# A nanobody against a bacterial type III effector, swap by swap

The starting design was a 118-residue nanobody that met its target, a bacterial type III effector, with all three CDR loops and part of its framework.

Target: MALGFGMKMELQQFLDALASSPEKIEFETTMAVIEDNYDFTPAAFTNGNTQNDANENNGSCKIFAFGLLNALDKEATLACFGRFYREDVLLHPENNDHQNIRNFMVTGWEGIQFETSALTAK

Starting design: QVQLQESGGGLVQAGGSLRLSCAASAATISDYDMGWYRQAPGKERAAAAAAPYNGRTAAADSVKGRFTISRDNAKNTVYLQMNSLKPEDTAVYYCAAFGSTSSMRGYWGQGTQVTVSS

In silico complex, binder last:
């Protein structure tokens, strides 16, 4: 089945696209894939020196939990943020927005710690 | 607090196999998302495999087809079966527990050294 016929992107197809064309990943696609394949429960998590309360930064919560459950490397996980990573963060290293992305660039997986499971497979 | 203890590391020739064990105590692993991570000299800690408490397991792209994570909840233990080992698999391997249905933080084990000689 061809992806261009309006079919939603299945999890494995997304993971393949993430590996082969990370620069084409859009944040909205990541959110849709997560929503279609997982039940989300807001969870508190630590990212380096930043503590995120439940519901504080749900996009980051979903992406980091997704990366843990699928054994994604650092760069694939960053690519899931789409243009927030590629443009807002990478093109503006002096800015202080998107702290979860910027912190993950520094400490990677070692700095990630969840209080509870944020994603449960459907 | 869950406590994680890795074992089974060592020296192995390229092409060989090892099975790492991660014994947990003070909490049951059936409630945790479990994983194996590795850190090669001079590199950041990277994912090797994941076993969600509910759902299917995954392996990192760099080890897919060669490494398999599994659980034995009766023994409160997680395993990493590593086949077709390569020198680039040389690293300290860490067992990790992420999240739980209780308000318990994630925890890292102490690590076990795997060295793959050419």
């Amino acid at each position: 089945m061809a992806l261009g016929f309006g079919m939603k992107m299945e999890l494995q197809q997304f993971l393949d696209a993430l590996a082969s064309s990370p620069e084409k990943i859009e944040f909205e696609t990541t959110m849709a894939v997560i929503e279609d394949n997982y039940d989300f429960t807001p969870a508190a998590f630590t990212n380096g020196n930043t503590q995120n309360d439940a519901n504080e930064n749900n996009g980051s919560c979903k992406i980091f939990a997704f990366g843990l459950l699928n054994a994604l490397d650092k760069e694939a996980t960053l690519a899931c943020f789409g243009r927030f990573y590629r443009e807002d963060v990478l093109l503006h290293p002096e800015n202080n927005d998107h702290q979860n992305i910027r912190n993950f660039m520094v400490t990677g997986w070692e700095g990630i710690q969840f209080e509870t499971s944020a994603l449960t497979a459907k | 607090q869950v406590q994680l203890q890795e074992s089974g590391g060592g020296l192995v020739q390229a092409g060989g196999s090892l099975r790492l064990s991660c014994a947990a105590s003070a909490a049951t692993i059936s409630d945790y998302d479990m994983g194996w991570y590795r850190q090669a000299p001079g590199k950041e800690r990277a994912a090797a495999a994941a076993a969600p408490y509910n759902g299917r397991t995954a392996a990192a792209d760099s080890v897919k087809g060669r490494f398999t994570i599994s659980r034995d909840n009766a023994k409160n233990t997680v395993y990493l079966q590593m086949n077709s080992l390569k020198p680039e698999d040389t690293a300290v391997y860490y067992c990790a527990a992420f999240g739980s249905t209780s308000s318990m933080r994630g925890y890292w084990g102490q690590g076990t050294q795997v060295t793959v000689s050419s």

Structures and outcomes alike came from computation, not from an assay. Numbering is sequential along each chain rather than by an antibody scheme.

Binder Asp33, Ala50 and Pro52 gathered around target Leu69, and binder Phe98 lay against the adjacent Leu68. Framework residues Tyr37, Glu44 and Arg45 met target Trp109, Lys74 and Glu110, respectively. CDR3 ran alongside target Gln113 to Glu115, while CDR2 reached target Thr120. Each trial altered the best binder so far, called the parent, and was compared with it.

## Ser103Arg

Variant Ser103Arg was predicted to preserve affinity, and the parent stayed. In CDR3, serine had grazed target Glu115. Arginine only brushed Glu115 and Thr116, forming no salt bridge despite its complementary charge.

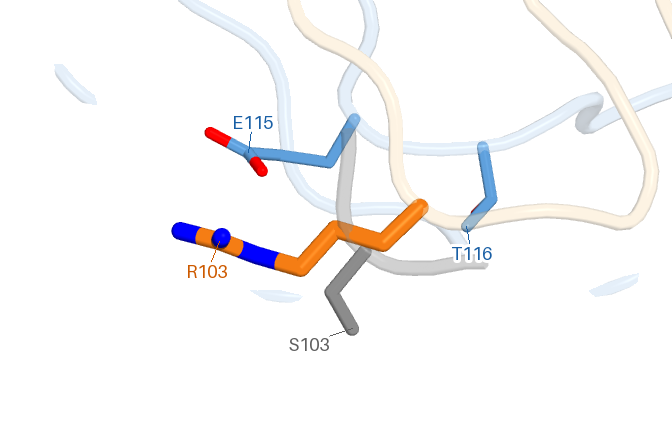
Ser103Arg beside target Glu115 and Thr116, with the old side chain gray, the new one orange and target residues blue. Throughout, dashed lines are the polar contacts of just the one model drawn; the discussion ignores those that don't recur across predictions.

## Asn54Ser

With Asn54Ser applied, binding was expected to strengthen, and this variant became the parent. The CDR2 asparagine had rested on target Thr120, whereas serine only skimmed Thr120 and Ala121. A smaller side chain may have let the loop settle more easily against this strand.

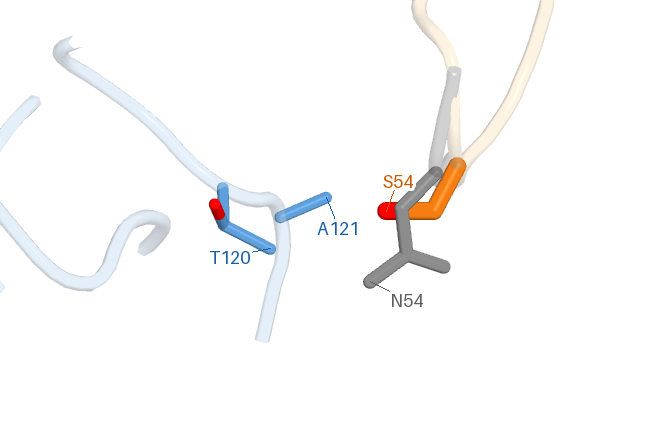
Asn54Ser beside target Thr120 and Ala121.

## Phe98Ile

The Phe98Ile variant's modelled grip was far looser than the parent's. This CDR3 position exchanged its contact with target Leu68 for Phe114 and Thr116. The shorter, branched isoleucine probably could not reach the helix as the aromatic ring had.

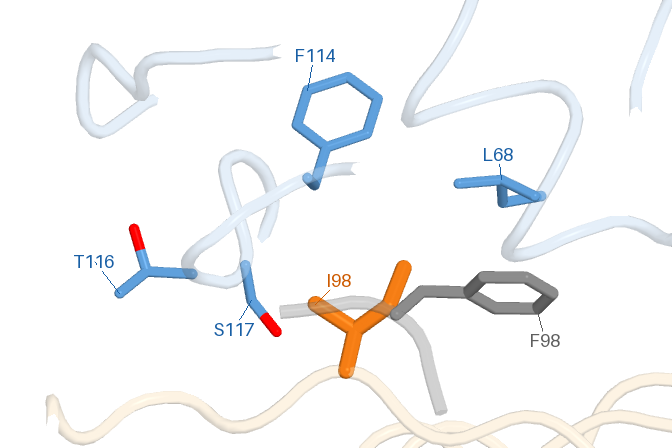
Phe98Ile among target Leu68, Phe114, Thr116 and Ser117.

## Gly55Tyr/Arg105Ser

Variant Gly55Tyr/Arg105Ser was predicted to lower affinity sharply. Gly55 in CDR2 had grazed target Ala121, while Arg105 in CDR3 had made a hydrogen bond to target Gln113 and a salt bridge to Glu115. The variant could not be placed reliably, and either added bulk or the missing arginine could have been responsible.

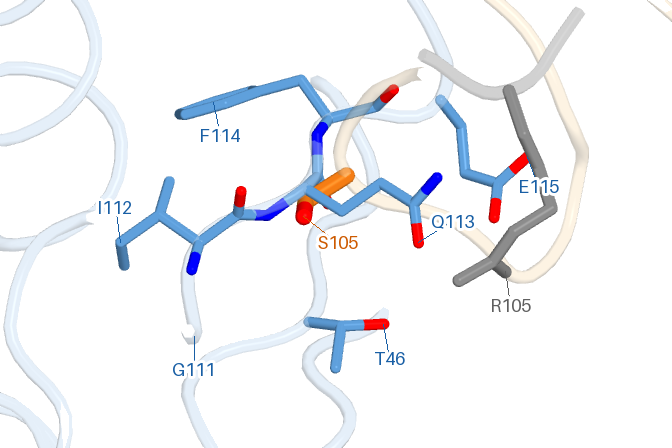
Arg105Ser laid onto the parent's pose, near target Gln113, Phe114 and Glu115.

## Tyr53His

Under Tyr53His, binding was computed to strengthen, and the swap was carried forward. The CDR2 tyrosine had leaned on target Ser117 and hydrogen-bonded to Thr120. Histidine bonded to both and lay against Thr120, while binder Ser54 gained a hydrogen bond to the backbone of target Ala121. A compact ring with two nitrogens plausibly suited these two hydroxyls.

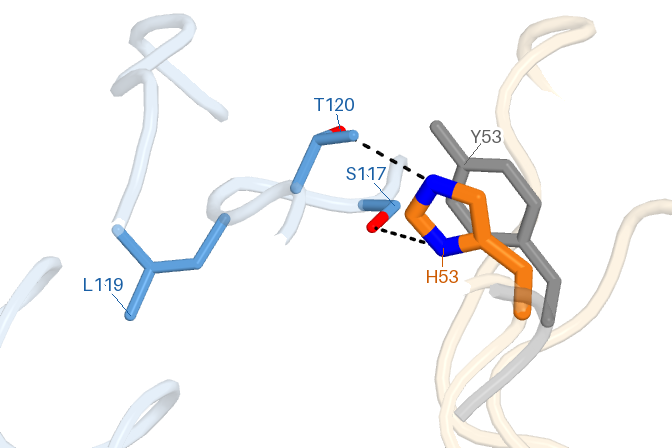
Tyr53His beside target Ser117, Leu119 and Thr120.

## Arg56Lys/Tyr107Thr

The predicted grip of Arg56Lys/Tyr107Thr was tighter, and both swaps entered the parent. Position 56 in CDR2 gave up a faint contact with target Leu11, and position 107 in CDR3 still only brushed target Gln113. These contacts did not explain the gain, and neither swap was tried alone.

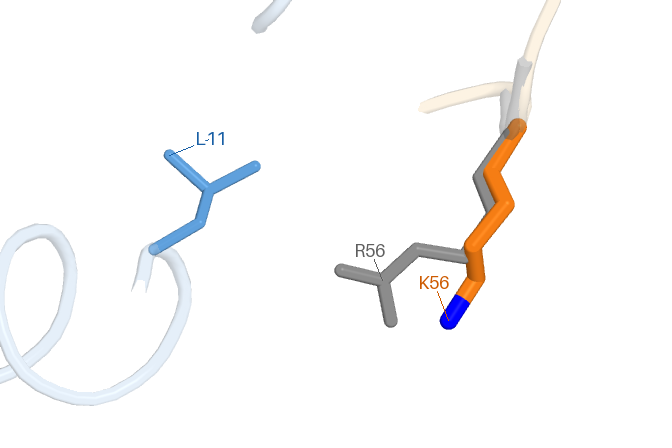
Arg56Lys with target Leu11.

## Ala50Phe/Ala59Val

Variant Ala50Phe/Ala59Val was computed to lower affinity greatly. In CDR2, Ala50 had sat against target Leu69, and Ala59 had lightly touched target Ala71. No dependable pose emerged. Both swaps added bulk, which may have crowded this closely fitted surface.

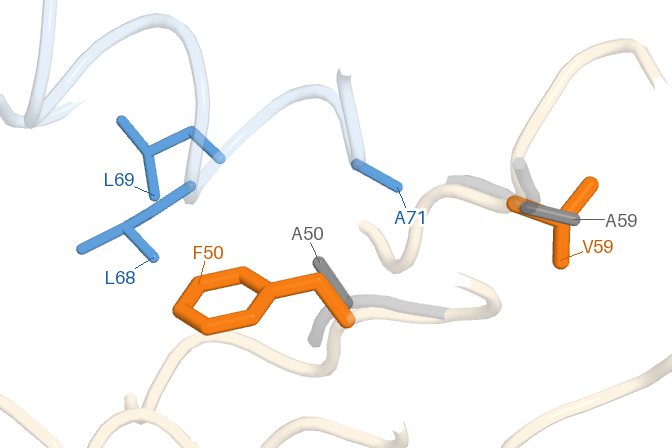
Ala50Phe/Ala59Val near target Leu68, Leu69 and Ala71.

## Ala50Gly/Thr101Ile

When Ala50Gly/Thr101Ile was applied, binding was expected to weaken severely. Glycine removed the methyl that met target Leu69, while isoleucine replaced a CDR3 threonine that grazed target Ser117. The pose became uncertain. Position 50 may need alanine's size, although both trials there included a second swap.

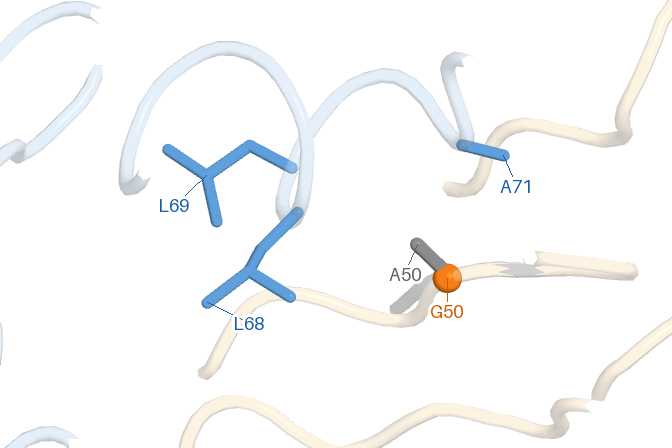
Ala50Gly near target Leu68, Leu69 and Ala71.

## Gly55Trp

The Gly55Trp variant's computed hold was much looser. Glycine had scarcely touched target Ala121, yet replacing it left no reliable pose. This part of CDR2 may have lacked room for a side chain, or needed backbone angles that favor glycine.

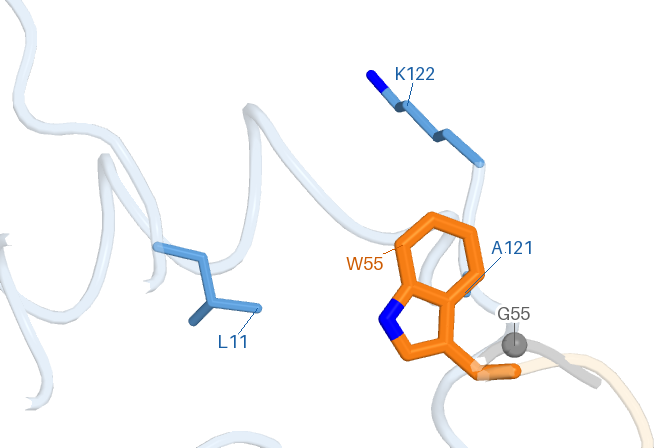
Gly55Trp laid onto the parent's pose, near target Leu11, Ala121 and Lys122.

## Ser54Gly/Gly55Ala

Variant Ser54Gly/Gly55Ala was predicted to reduce affinity steeply. Position 54 lost its light contacts with target Thr120 and Ala121, while Ala55 still grazed the latter. Neighboring binder His53 lost its hydrogen bonds to target Ser117 and Thr120 and its packing on Thr120, suggesting that small changes had reshaped the loop.

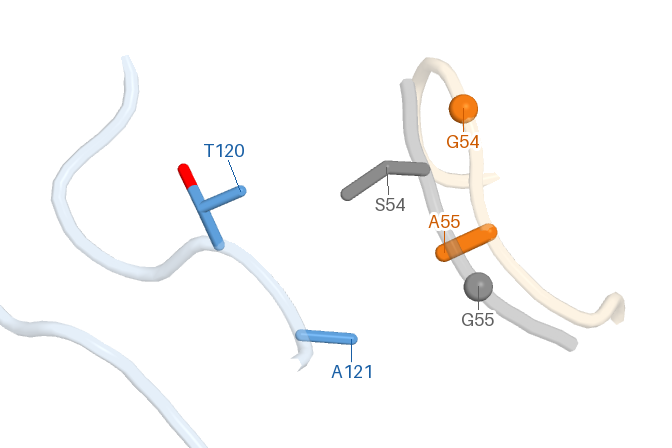
Ser54Gly/Gly55Ala beside target Thr120 and Ala121.

## Ser100Lys

With Ser100Lys, modelled binding weakened greatly. This CDR3 residue's backbone hydrogen bond moved from target Ser117 to Glu115. Binder Gly99 gained a backbone bond to target Phe114, while binder Arg105 lost its packing and salt bridge with Glu115. The loop appeared to have slipped along the target.

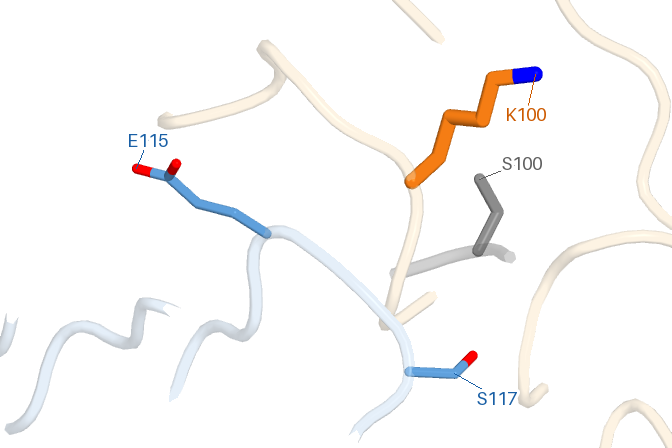
Ser100Lys beside target Glu115 and Ser117.

## Pro52Trp

The Pro52Trp variant's predicted grip was far looser. Proline had rested on target Leu69, and the variant had no trustworthy pose. Tryptophan may have crowded the helix or removed rigidity that CDR2 needed.

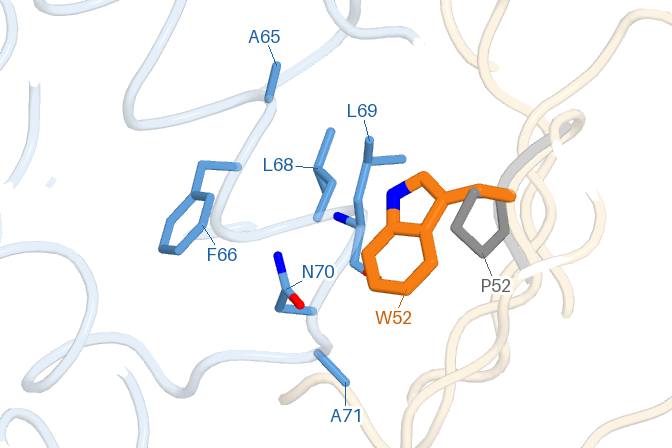
Pro52Trp laid onto the parent's pose, near target Leu68, Leu69 and Asn70.

## Arg105Tyr

Variant Arg105Tyr was computed to leave affinity about the same and was not adopted. Tyrosine lost the hydrogen bond to target Gln113 and the salt bridge to Glu115, but still lay against both. Packing by a large side chain apparently sufficed without the charge.

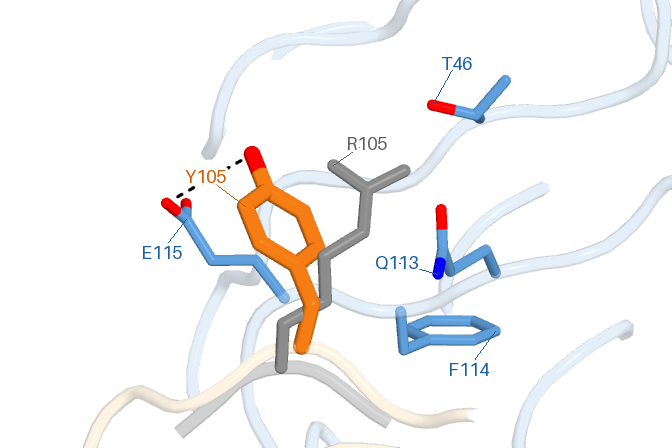
Arg105Tyr beside target Thr46, Gln113, Phe114 and Glu115.

## Pro52Val/Gly99Ala

When Pro52Val/Gly99Ala was applied, binding was expected to weaken sharply. Pro52 had met target Leu69, and Gly99 in CDR3 had skimmed target Phe114 through Ser117. The variant could not be positioned with confidence. Either swap could have disturbed its loop's shape.

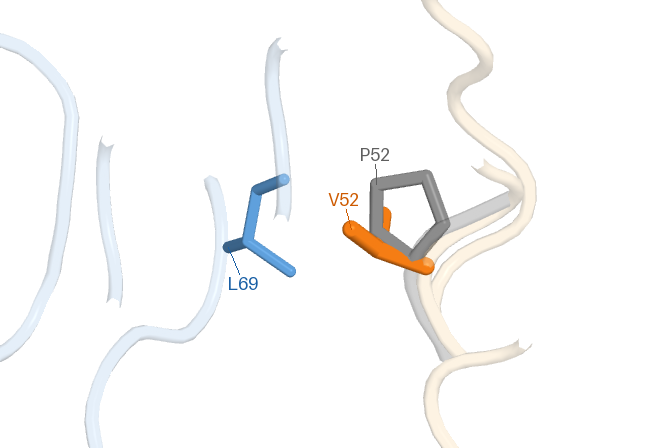
Pro52Val laid onto the parent's pose, beside target Leu69.

## Gly106Ile

The Gly106Ile variant's modelled hold was much looser. In CDR3, glycine's backbone hydrogen bond to target Gln113 gave way to packing. Binder Gln39 and Met104 gained hydrogen bonds to target Glu110 and Glu115, respectively, but binder His53 lost both of its own. The added bulk may have tilted the nanobody.

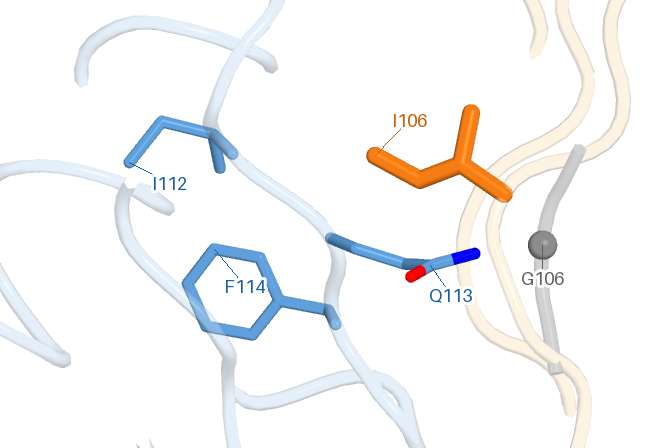
Gly106Ile beside target Ile112, Gln113 and Phe114.

## Asp33Arg

Variant Asp33Arg was predicted to lower affinity severely. The CDR1 aspartate had lain against target Leu69 and hydrogen-bonded to Ser117. With arginine, no reliable pose remained, perhaps because of its length, its reversed charge or both.

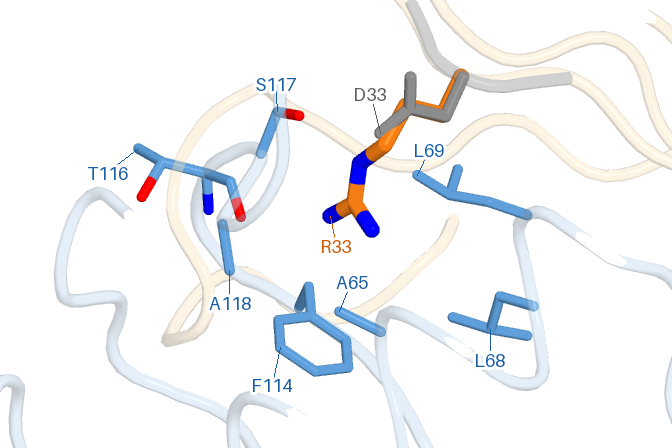
Asp33Arg laid onto the parent's pose, near target Leu68, Leu69 and Ser117.

## Gly106Gln

Under Gly106Gln, computed binding weakened greatly. In place of glycine's bond to target Gln113, glutamine pressed against that residue and made hydrogen bonds with the backbone of target Ile112 and Phe114. Binder His53 nevertheless lost its bond to target Ser117, suggesting that local gains cost the fit elsewhere.

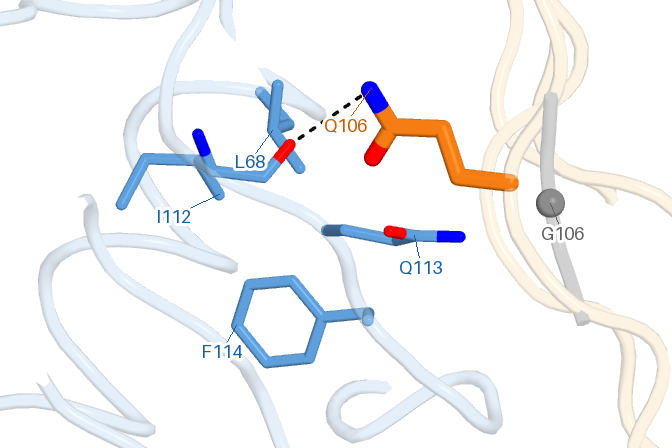
Gly106Gln among target Leu68, Ile112, Gln113 and Phe114.

## Ser100Gly

The Ser100Gly variant's predicted grip was about as tight as before, so the parent stayed. Glycine retained the backbone hydrogen bond to target Ser117 that lysine had lost. Backbone placement seemed to matter more here than the serine hydroxyl.

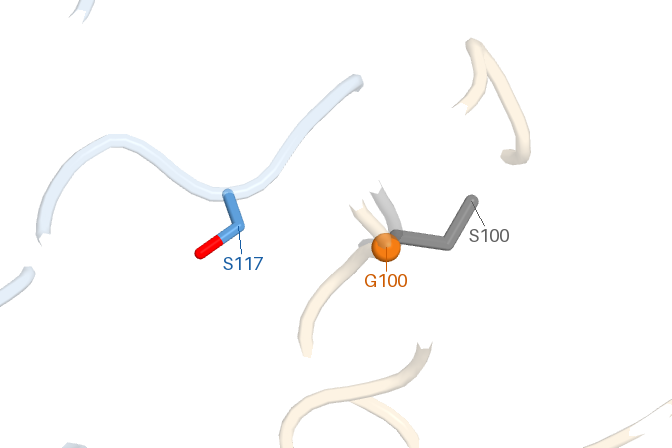
Ser100Gly beside target Ser117.

## Thr101Ile/Gly106Arg

Variant Thr101Ile/Gly106Arg was computed to reduce affinity steeply. Position 101 shifted its faint contact from target Ser117 to Glu115. Arg106 kept the bond to target Gln113 and added others to the backbone of Trp109, Glu110 and Ile112. However, binder Tyr37 and Glu44 lost their packing on target Trp109 and Lys74, and binder His53 lost its bond to target Ser117. This resembled the other swaps at position 106, though Thr101Ile may have contributed.

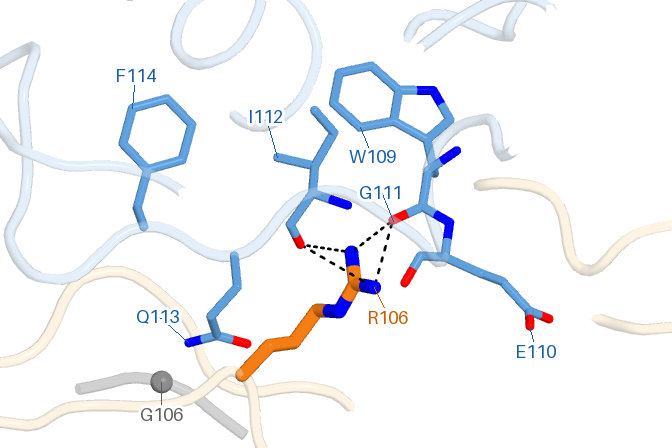
Gly106Arg beside target Trp109 through Phe114.

## What the target wants from a binder

The best design carried Tyr53His/Asn54Ser/Arg56Lys/Tyr107Thr. It was predicted to bind far better than the start, with a confidently modelled interface.

Final design: QVQLQESGGGLVQAGGSLRLSCAASAATISDYDMGWYRQAPGKERAAAAAAPHSGKTAAADSVKGRFTISRDNAKNTVYLQMNSLKPEDTAVYYCAAFGSTSSMRGTWGQGTQVTVSS

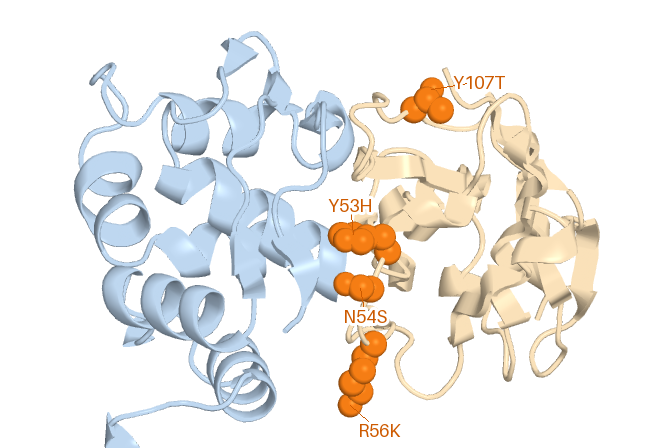
The final complex, with the target pale blue, the binder pale orange and side chains that differ from the start as orange spheres.

The predictions favored compact binder residues around target Leu69, namely Asp33, Ala50 and Pro52, with aromatic Phe98 against target Leu68. Framework Tyr37 and the salt bridges of Glu44 and Arg45 persisted in the best design, although these positions were never swapped.

In CDR2, the predictions favored histidine at 53 to bridge target Ser117 and Thr120, followed by a small serine and a glycine. In CDR3, they favored a small residue at 100, a large packing side chain such as arginine or tyrosine at 105, and glycine at 106. Binder Lys56 and Thr107 were supported only as a pair.

The changes to avoid, on these predictions, were added bulk near target Leu69, lysine at binder position 100, and replacement of binder Gly55 or Gly106. New local hydrogen bonds did not rescue any variant in which binder His53 lost its bond to target Ser117.